# Fitting a nanobody to a bacterial thioredoxin

Our target was a thioredoxin family protein from Gammaproteobacteria. The site was mostly loops, with a little helix, and offered both hydrophobic side chains and exposed backbone.

Here is the target: MPIIKHLDQQSFTEALFNPEQQGQIAIIYFSASWCQPCKNMQPIFEQLPLYLDSSAINFGIVDIAQSPTLAPMYGIKSVPSIALFNDSRLVAIVAGEVSLQHAITKIRSALPID

And here is the starting binder, a 120-residue nanobody: QVQLVESGGGVVQPGRSLRLSCAASGFTLDTTYIGWYRQAPGKQRELVASIIVIDDSTNYADSVKGRFTISRDNSKNTMYLQMNSLKPEDTAVYYCAKADLFSSDFKFYWGQGTQVTVSS

A model of the two together, with the target as the first chain:
């Protein structure tokens, strides 16, 4: 089963919700194919499920060219950005090129995932 | 001031062709990303075709592959979409767009749109 989904407008909305329970956690990577920092950061993002309890977390990637309205809708102004959602609400953004450990630390501080 | 102006839309019969133009001003087409989008009534705006300027790589939606061709003429600061073998499902308002490179404040710039209607 793929752990990380490439999202369009509809599947992005679905990634924010769990129809069986409230409090769905989603970790969404906003990227652009022409963005070199995004290409550098993507393998780091793709490692996150190995270090987080991924069974309860929806991981996704949004290409801003494919879905140009999603980032502005949530006030995301730069790529790369890892957007952290709890119960369909944006709670934090990890912006820019960061180390795997930095990303994990920021995610754990912002989301209820021990 | 960035401006994008689409032209070339119209009403055509299925199987016919149209060529859309996007005249750009306030920037040169040697920016990072340029694309054509479309929005049918009641649907979300969708990517049709794009060019990544650095290496001229192109991308097409599966529904238009083999029928549509994106191109540009830097000397005229104009982007084109050649649309062949048009189908009723291609009916939409077509927009050209550009995106700035990301630093602290990315933004998509949109044209006003040009209507394409494919019907008998």
């Amino acid at each position: 089963m793929p752990i990380i989904k490439h999202l369009d407008q509809q599947s992005f909305t679905e990634a924010l919700f769990n129809p069986e329970q409230q409090g769905q956690i989603a970790i969404i990577y906003f990227s652009a194919s022409w963005c070199q920092p995004c290409k550098n950061m993507q393998p780091i993002f793709e490692q996150l499920p190995l270090y987080l309890d991924s069974s309860a977390i929806n991981f996704g990637i949004v290409d801003i060219a494919q879905s140009p309205t999603l980032a502005p809708m949530y006030g995301i102004k730069s790529v790369p950005s890892i957007a952290l959602f709890n119960d369909s609400r944006l709670v934090a953004i990890v912006a820019g090129e960061v180390s795997l450990q930095h990303a994990i630390t920021k995610i754990r501080s912002a989301l209820p995932i021990d | 001031q960035v401006q994008l102006v689409e032209s070339g839309g119209g009403v055509v019969q299925p199987g016919r062709s149209l060529r859309l133009s996007c005249a750009a001003s306030g920037f040169t087409l040697d920016t990072t990303y340029i694309g054509w989008y479309r929005q049918a009534p009641g649907k979300q705006r969708e990517l049709v075709a794009s060019i990544i300027v650095i290496d001229d790589s192109t991308n097409y939606a599966d529904s238009v592959k083999g029928r549509f061709t994106i191109s540009r003429d830097n000397s005229k600061n104009t982007m084109y979409l050649q649309m062949n073998s048009l189908k009723p499902e291609d009916t939409a308002v077509y927009y050209c767009a550009k995106a700035d490179l990301f630093s602290s404040d990315f933004k998509f710039y949109w044209g006003q749109g040009t209507q394409v209607t494919v019907s008998s």

Both chains are numbered sequentially, with no antibody scheme. All the complexes were modelled, and the binding outcomes were predicted from them rather than measured.

At the outset, the binder's Tyr33, Ile52, Ala99 and Leu101 gathered around target Trp34. Its framework residues Tyr37 and Trp110 lay against target Pro68, while Phe106 and Phe108, in CDR3, met target Ile64. Each candidate was made from, and compared with, the best design so far, which I'll call the template.

## 1. F106W

Relative to the template, F106W was predicted to bind worse. Binder Phe106 had nestled among target Ile64, Ala71, Ile76, Lys77 and Ser78, with a backbone hydrogen bond to Lys77. The mutant could not be placed reliably, so we can only infer that the larger ring fitted poorly. The starting design remained the template.

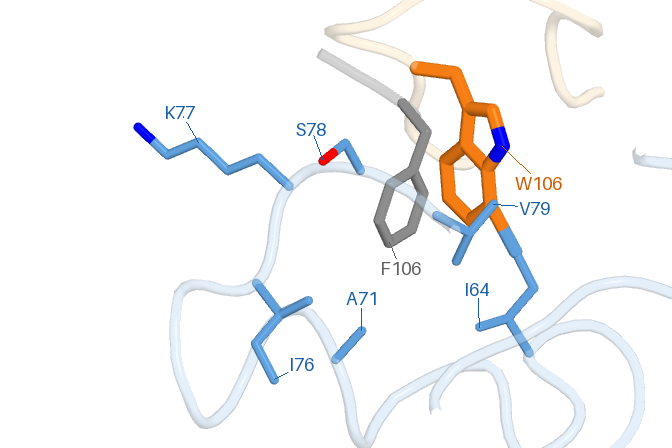
F106W beside target Ile64, Ala71 and Ile76 to Val79, with the old side chain gray, the new one orange and target residues blue. The close-ups each come from a single predicted structure, whose polar contacts are dashed; a bond that most other predictions lack is treated as absent in the text.

## 2. F106M

With F106M, computed affinity was lower. Methionine kept the position hydrophobic, but its flexible chain may have been a poor substitute for the rigid ring against target Ile64 and Ile76. No dependable structure emerged, and the mutation was dropped.

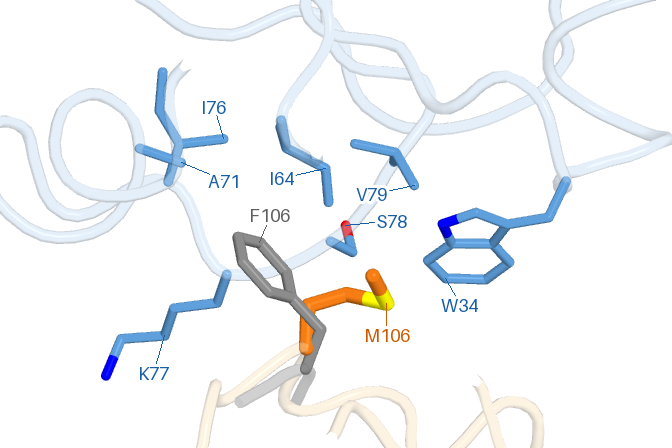
F106M with target Trp34, Ile64, Ala71 and Ile76 to Val79.

## 3. S103E and F106Q

All told, the candidate with S103E and F106Q was predicted to bind more weakly. Binder Ser103, in CDR3, had no lasting contact to lose, so suspicion fell on the polar glutamine replacing the ring beside target Ile64. But the mutations came together, and the new geometry was uncertain. Neither was kept.

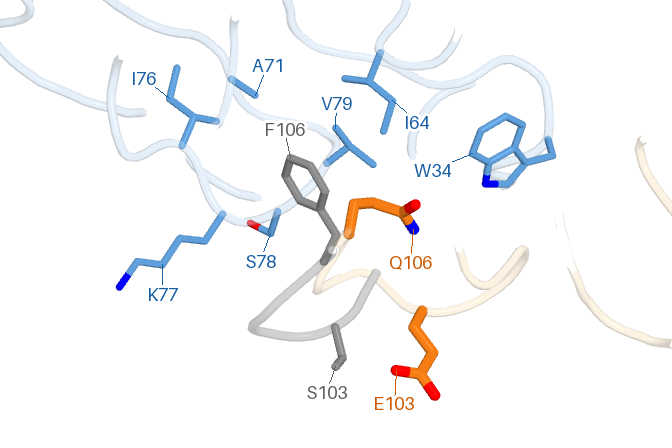
S103E and F106Q with target Trp34, Ile64, Ala71 and Ile76 to Val79.

## 4. A99V and F108M

For A99V with F108M, binding was expected to fall. In CDR3, Ala99 had touched target Trp34, and Phe108 had spanned target Ile64 and Pro68. One side chain grew and the other lost its ring; without a trustworthy complex, their effects could not be separated. The template stood.

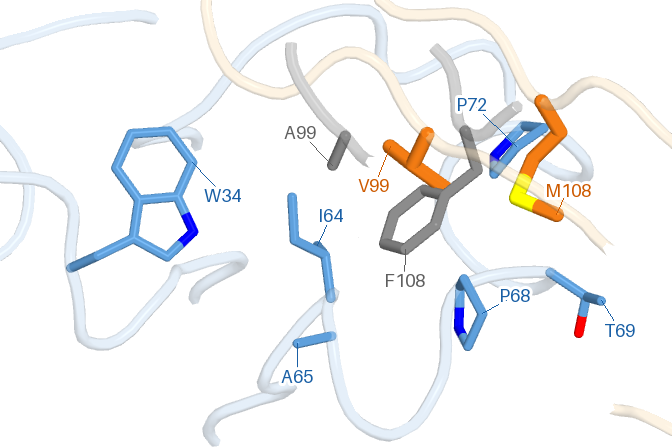
A99V and F108M near target Trp34, Ile64, Ala65 and Pro68.

## 5. F102L and F106R

Introduced together, F102L and F106R compromised predicted affinity. Binder Phe102 had not consistently touched the target, whereas Phe106 had sat among nonpolar side chains. Burying arginine's charge there would plausibly be costly, though the modelling left its position unresolved. This pair was discarded.

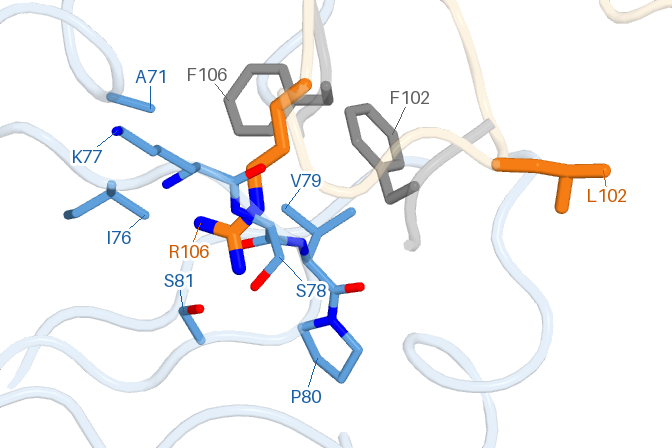
F102L and F106R laid onto the template's pose, near target Ala71 and Ile76 to Ser81.

## 6. S103A and F106P

S103A with F106P weakened modelled binding. Of the original residues, only Phe106 had engaged the target. Proline lacks an amide hydrogen and restricts the backbone, so it might have disturbed the pairing with target Lys77. There was no reliable structure to confirm that, and the template stayed.

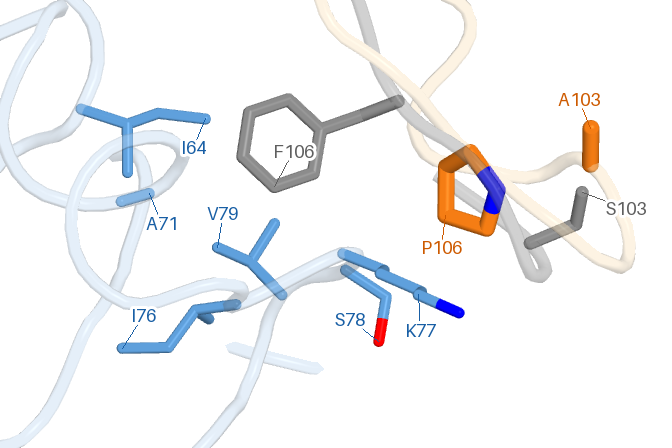
S103A and F106P with target Ile64, Ala71 and Ile76 to Val79.

## 7. Y33L and F106A

Compared with the template, Y33L plus F106A was predicted to bind worse. Tyr33, in CDR1, had rested on target Trp34 and Ala65, so this candidate removed rings from separate parts of the interface. Either loss could have mattered, and its placement was unclear. It went no further.

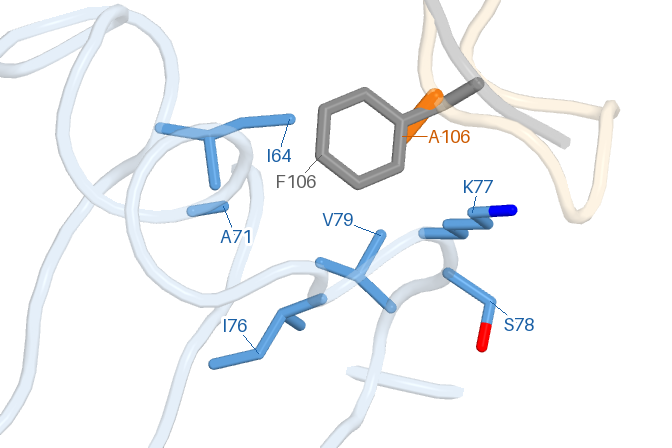
F106A laid onto the template's pose, beside target Ile64, Ala71 and Ile76 to Val79.

## 8. S103L and F106Q

For S103L with F106Q, computed affinity came out lower, and the template held. The new contacts could not be established. Glutamine had now fared poorly alongside both a charged and a hydrophobic residue at binder position 103, which suggested that the trouble lay in lost nonpolar packing at 106.

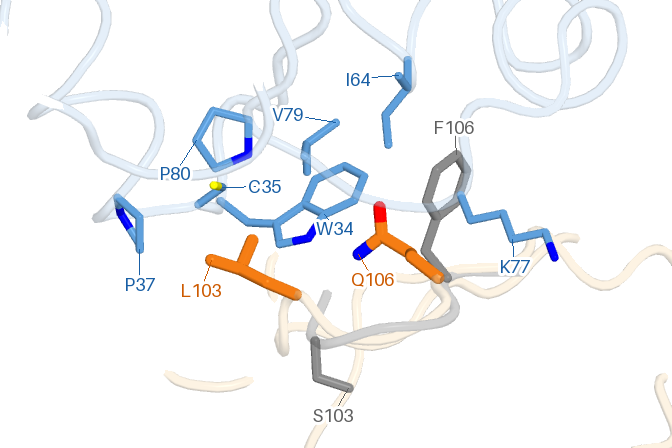
S103L and F106Q near target Trp34, Cys35, Ile64, Lys77 and Val79.

## 9. F108Q

On balance, the F108Q candidate was predicted to bind more weakly, and it was set aside. Binder Phe108 had covered target Ile64 and Pro68, and aromatic rings stack well against proline. A polar amide probably suited that surface less, although no convincing complex was obtained.

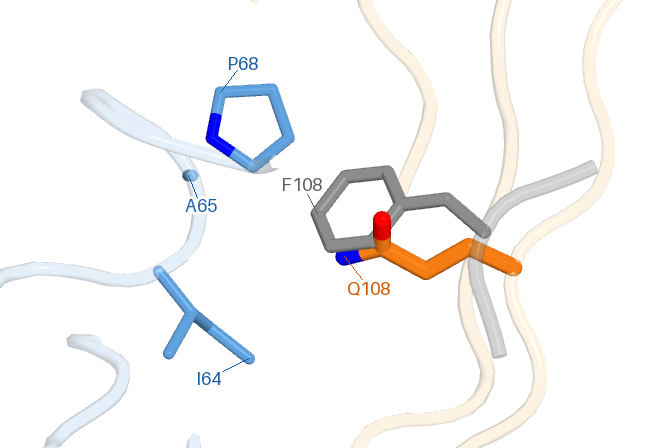
F108Q laid onto the template's pose, with target Ile64, Ala65 and Pro68.

## 10. A99I

For A99I, binding was expected to rise sharply. Alanine had reached only target Trp34; isoleucine kept that contact and extended to Ala65. Further along CDR3, Ser104 gained a backbone hydrogen bond with target Val79. My reading is that the larger hydrophobic side chain filled spare room and helped seat the loop. This became the template.

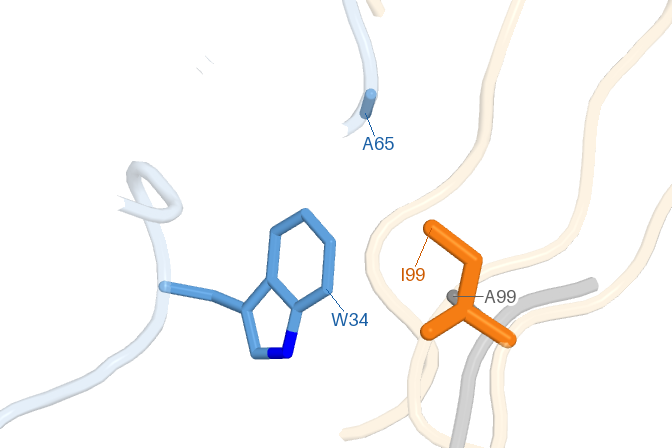
A99I beside target Trp34 and Ala65.

## 11. Y33T and I99F

Introduced into that template, Y33T and I99F severely compromised predicted affinity. Binder Tyr33 and Ile99 had both pressed against target Trp34 and Ala65. Threonine may have been too small, phenylalanine too bulky, or both; the structure was too uncertain to say. Tyr33 and Ile99 stayed.

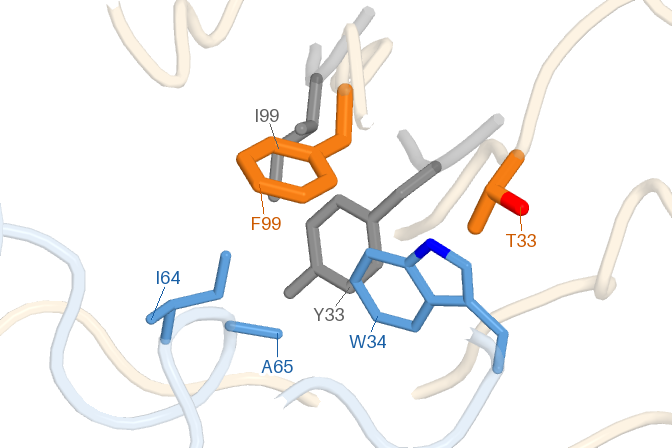
Y33T and I99F with target Trp34, Ile64 and Ala65.

## 12. T32D and S103G

T32D with S103G strengthened predicted binding. In the template, CDR1's Thr32 had touched and hydrogen-bonded to target Trp34, yet Asp32 made no consistent contact here. Binder position 103 had none before or after. So the contacts did not explain the gain. Both mutations were carried forward.

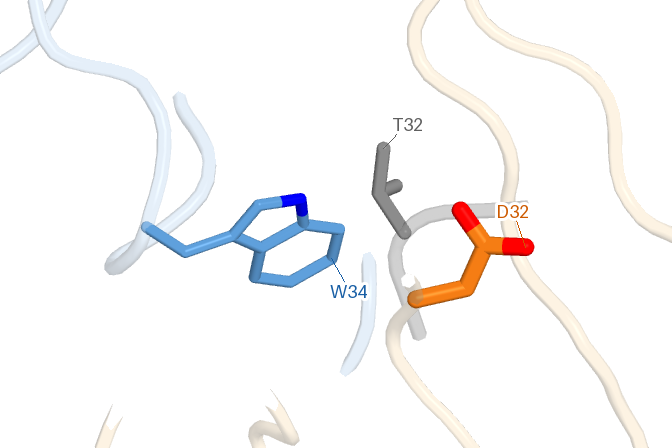
T32D beside target Trp34.

## 13. F102V and K107Y

Relative to the updated template, F102V with K107Y was predicted to bind better. Neither CDR3 position held steadily to the target, with either the old or the new residue. An effect on loop shape was possible, but that is conjecture. Both joined the template.

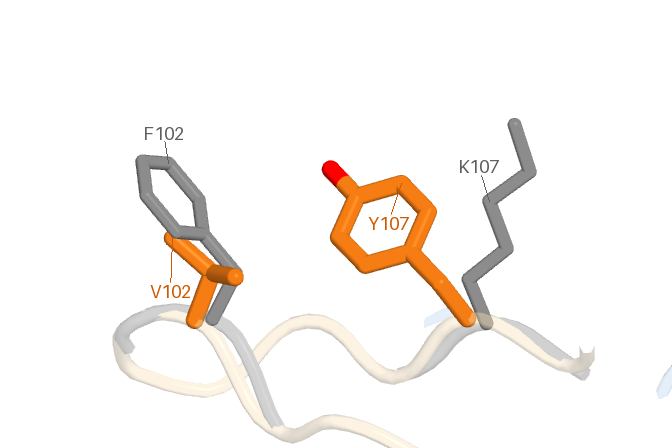
F102V and K107Y, with no target residue close enough to draw.

## 14. S104F and F106V

With S104F and F106V, computed affinity was similar. Binder Val106 gave up target Ala71 and Ile76 but retained Ile64 and Lys77 to Val79. Meanwhile, binder Phe104 reached target Pro37 and Gly96, and binder Leu101 picked up Val79. The backbone bonds to Lys77 and Val79 survived. New packing may have offset the smaller side chain at 106, though neither mutation was tried alone. The template was unchanged.

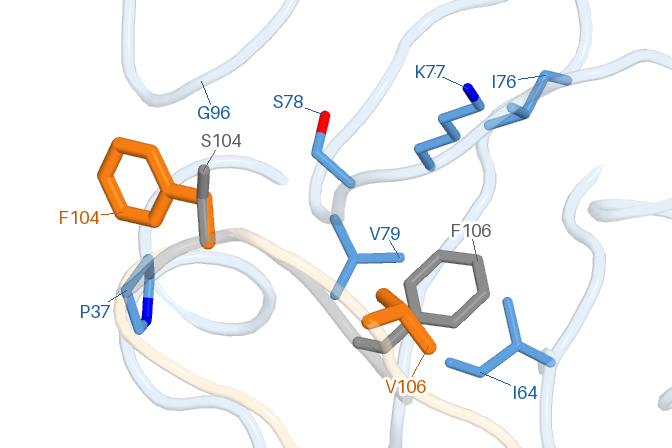
S104F and F106V with target Pro37, Ile64, Ile76 to Val79 and Gly96.

## 15. L101G and F108P

All told, the candidate with L101G and F108P was predicted to bind far more weakly. Glycine lost leucine's contacts with target Trp34 and Cys35, while proline left target Ile64 and only grazed Pro68 and Pro72. Binder Val102 moved against Trp34, Cys35 and Val79, but Ser104 lost its bond to target Val79, and Phe106 lost target Ile76. The loop seemed to have rearranged, and neither mutation was retained.

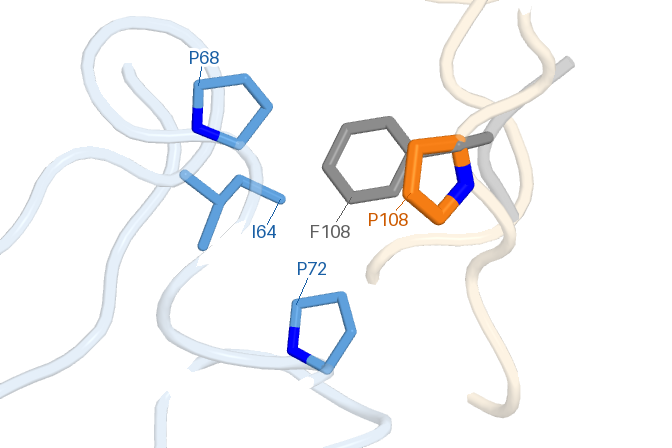
F108P with target Ile64, Pro68 and Pro72.

## 16. D105S

For D105S, binding was expected to hold about level. Both aspartate and serine at this CDR3 position merely brushed target Lys77 and Ser78, so the negative charge apparently contributed little despite the nearby lysine. The template kept Asp105.

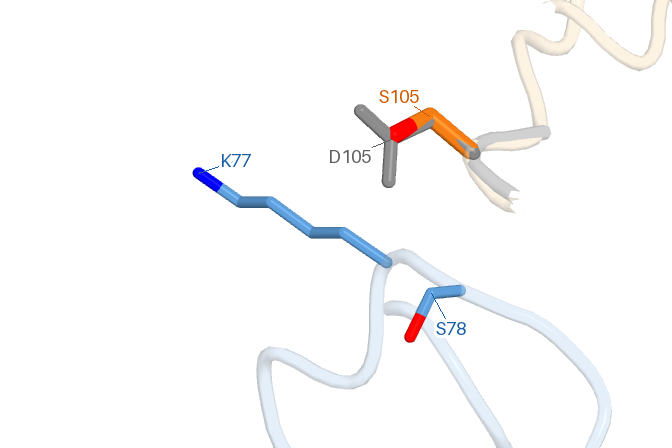
D105S beside target Lys77 and Ser78.

## What this target wants from a binder

The best design carried T32D, A99I, F102V, S103G and K107Y. It was predicted to bind far better than the start, with a confidently modelled interface in which binder Asp32 did touch target Trp34.

Here is its sequence: QVQLVESGGGVVQPGRSLRLSCAASGFTLDTDYIGWYRQAPGKQRELVASIIVIDDSTNYADSVKGRFTISRDNSKNTMYLQMNSLKPEDTAVYYCAKIDLVGSDFYFYWGQGTQVTVSS

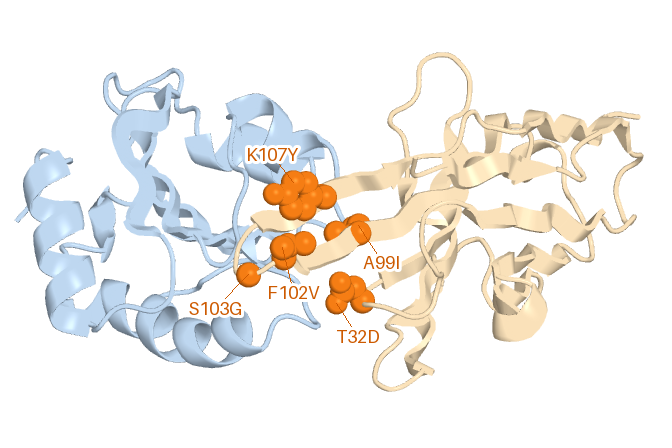
The whole final complex, with the target pale blue, the binder pale orange and side chains that differ from the start as orange spheres.

So what should you take away? The predictions favored hydrophobic cover around target Trp34, supplied by binder Tyr33, Ile52, Leu101 and Ile99, the last being the only improvement traced to a single mutation. They favored Phe108 across target Ile64 and Pro68, with framework Tyr37 and Trp110 also meeting that proline. And they favored nonpolar packing at binder position 106, with backbone hydrogen bonds from 104 and 106 to target Val79 and Lys77. Phenylalanine suited 106, while valine was tolerated in the company of Phe104.

The predictions argued against tryptophan or methionine at 106 and glutamine at 108. Less directly, because those mutations came in pairs, they discouraged polar or charged residues at 106, proline at 106 or 108, and stripping down Tyr33 or Leu101. Positions with little direct contact, namely 102, 103, 105 and 107, appeared to leave the most room for variation.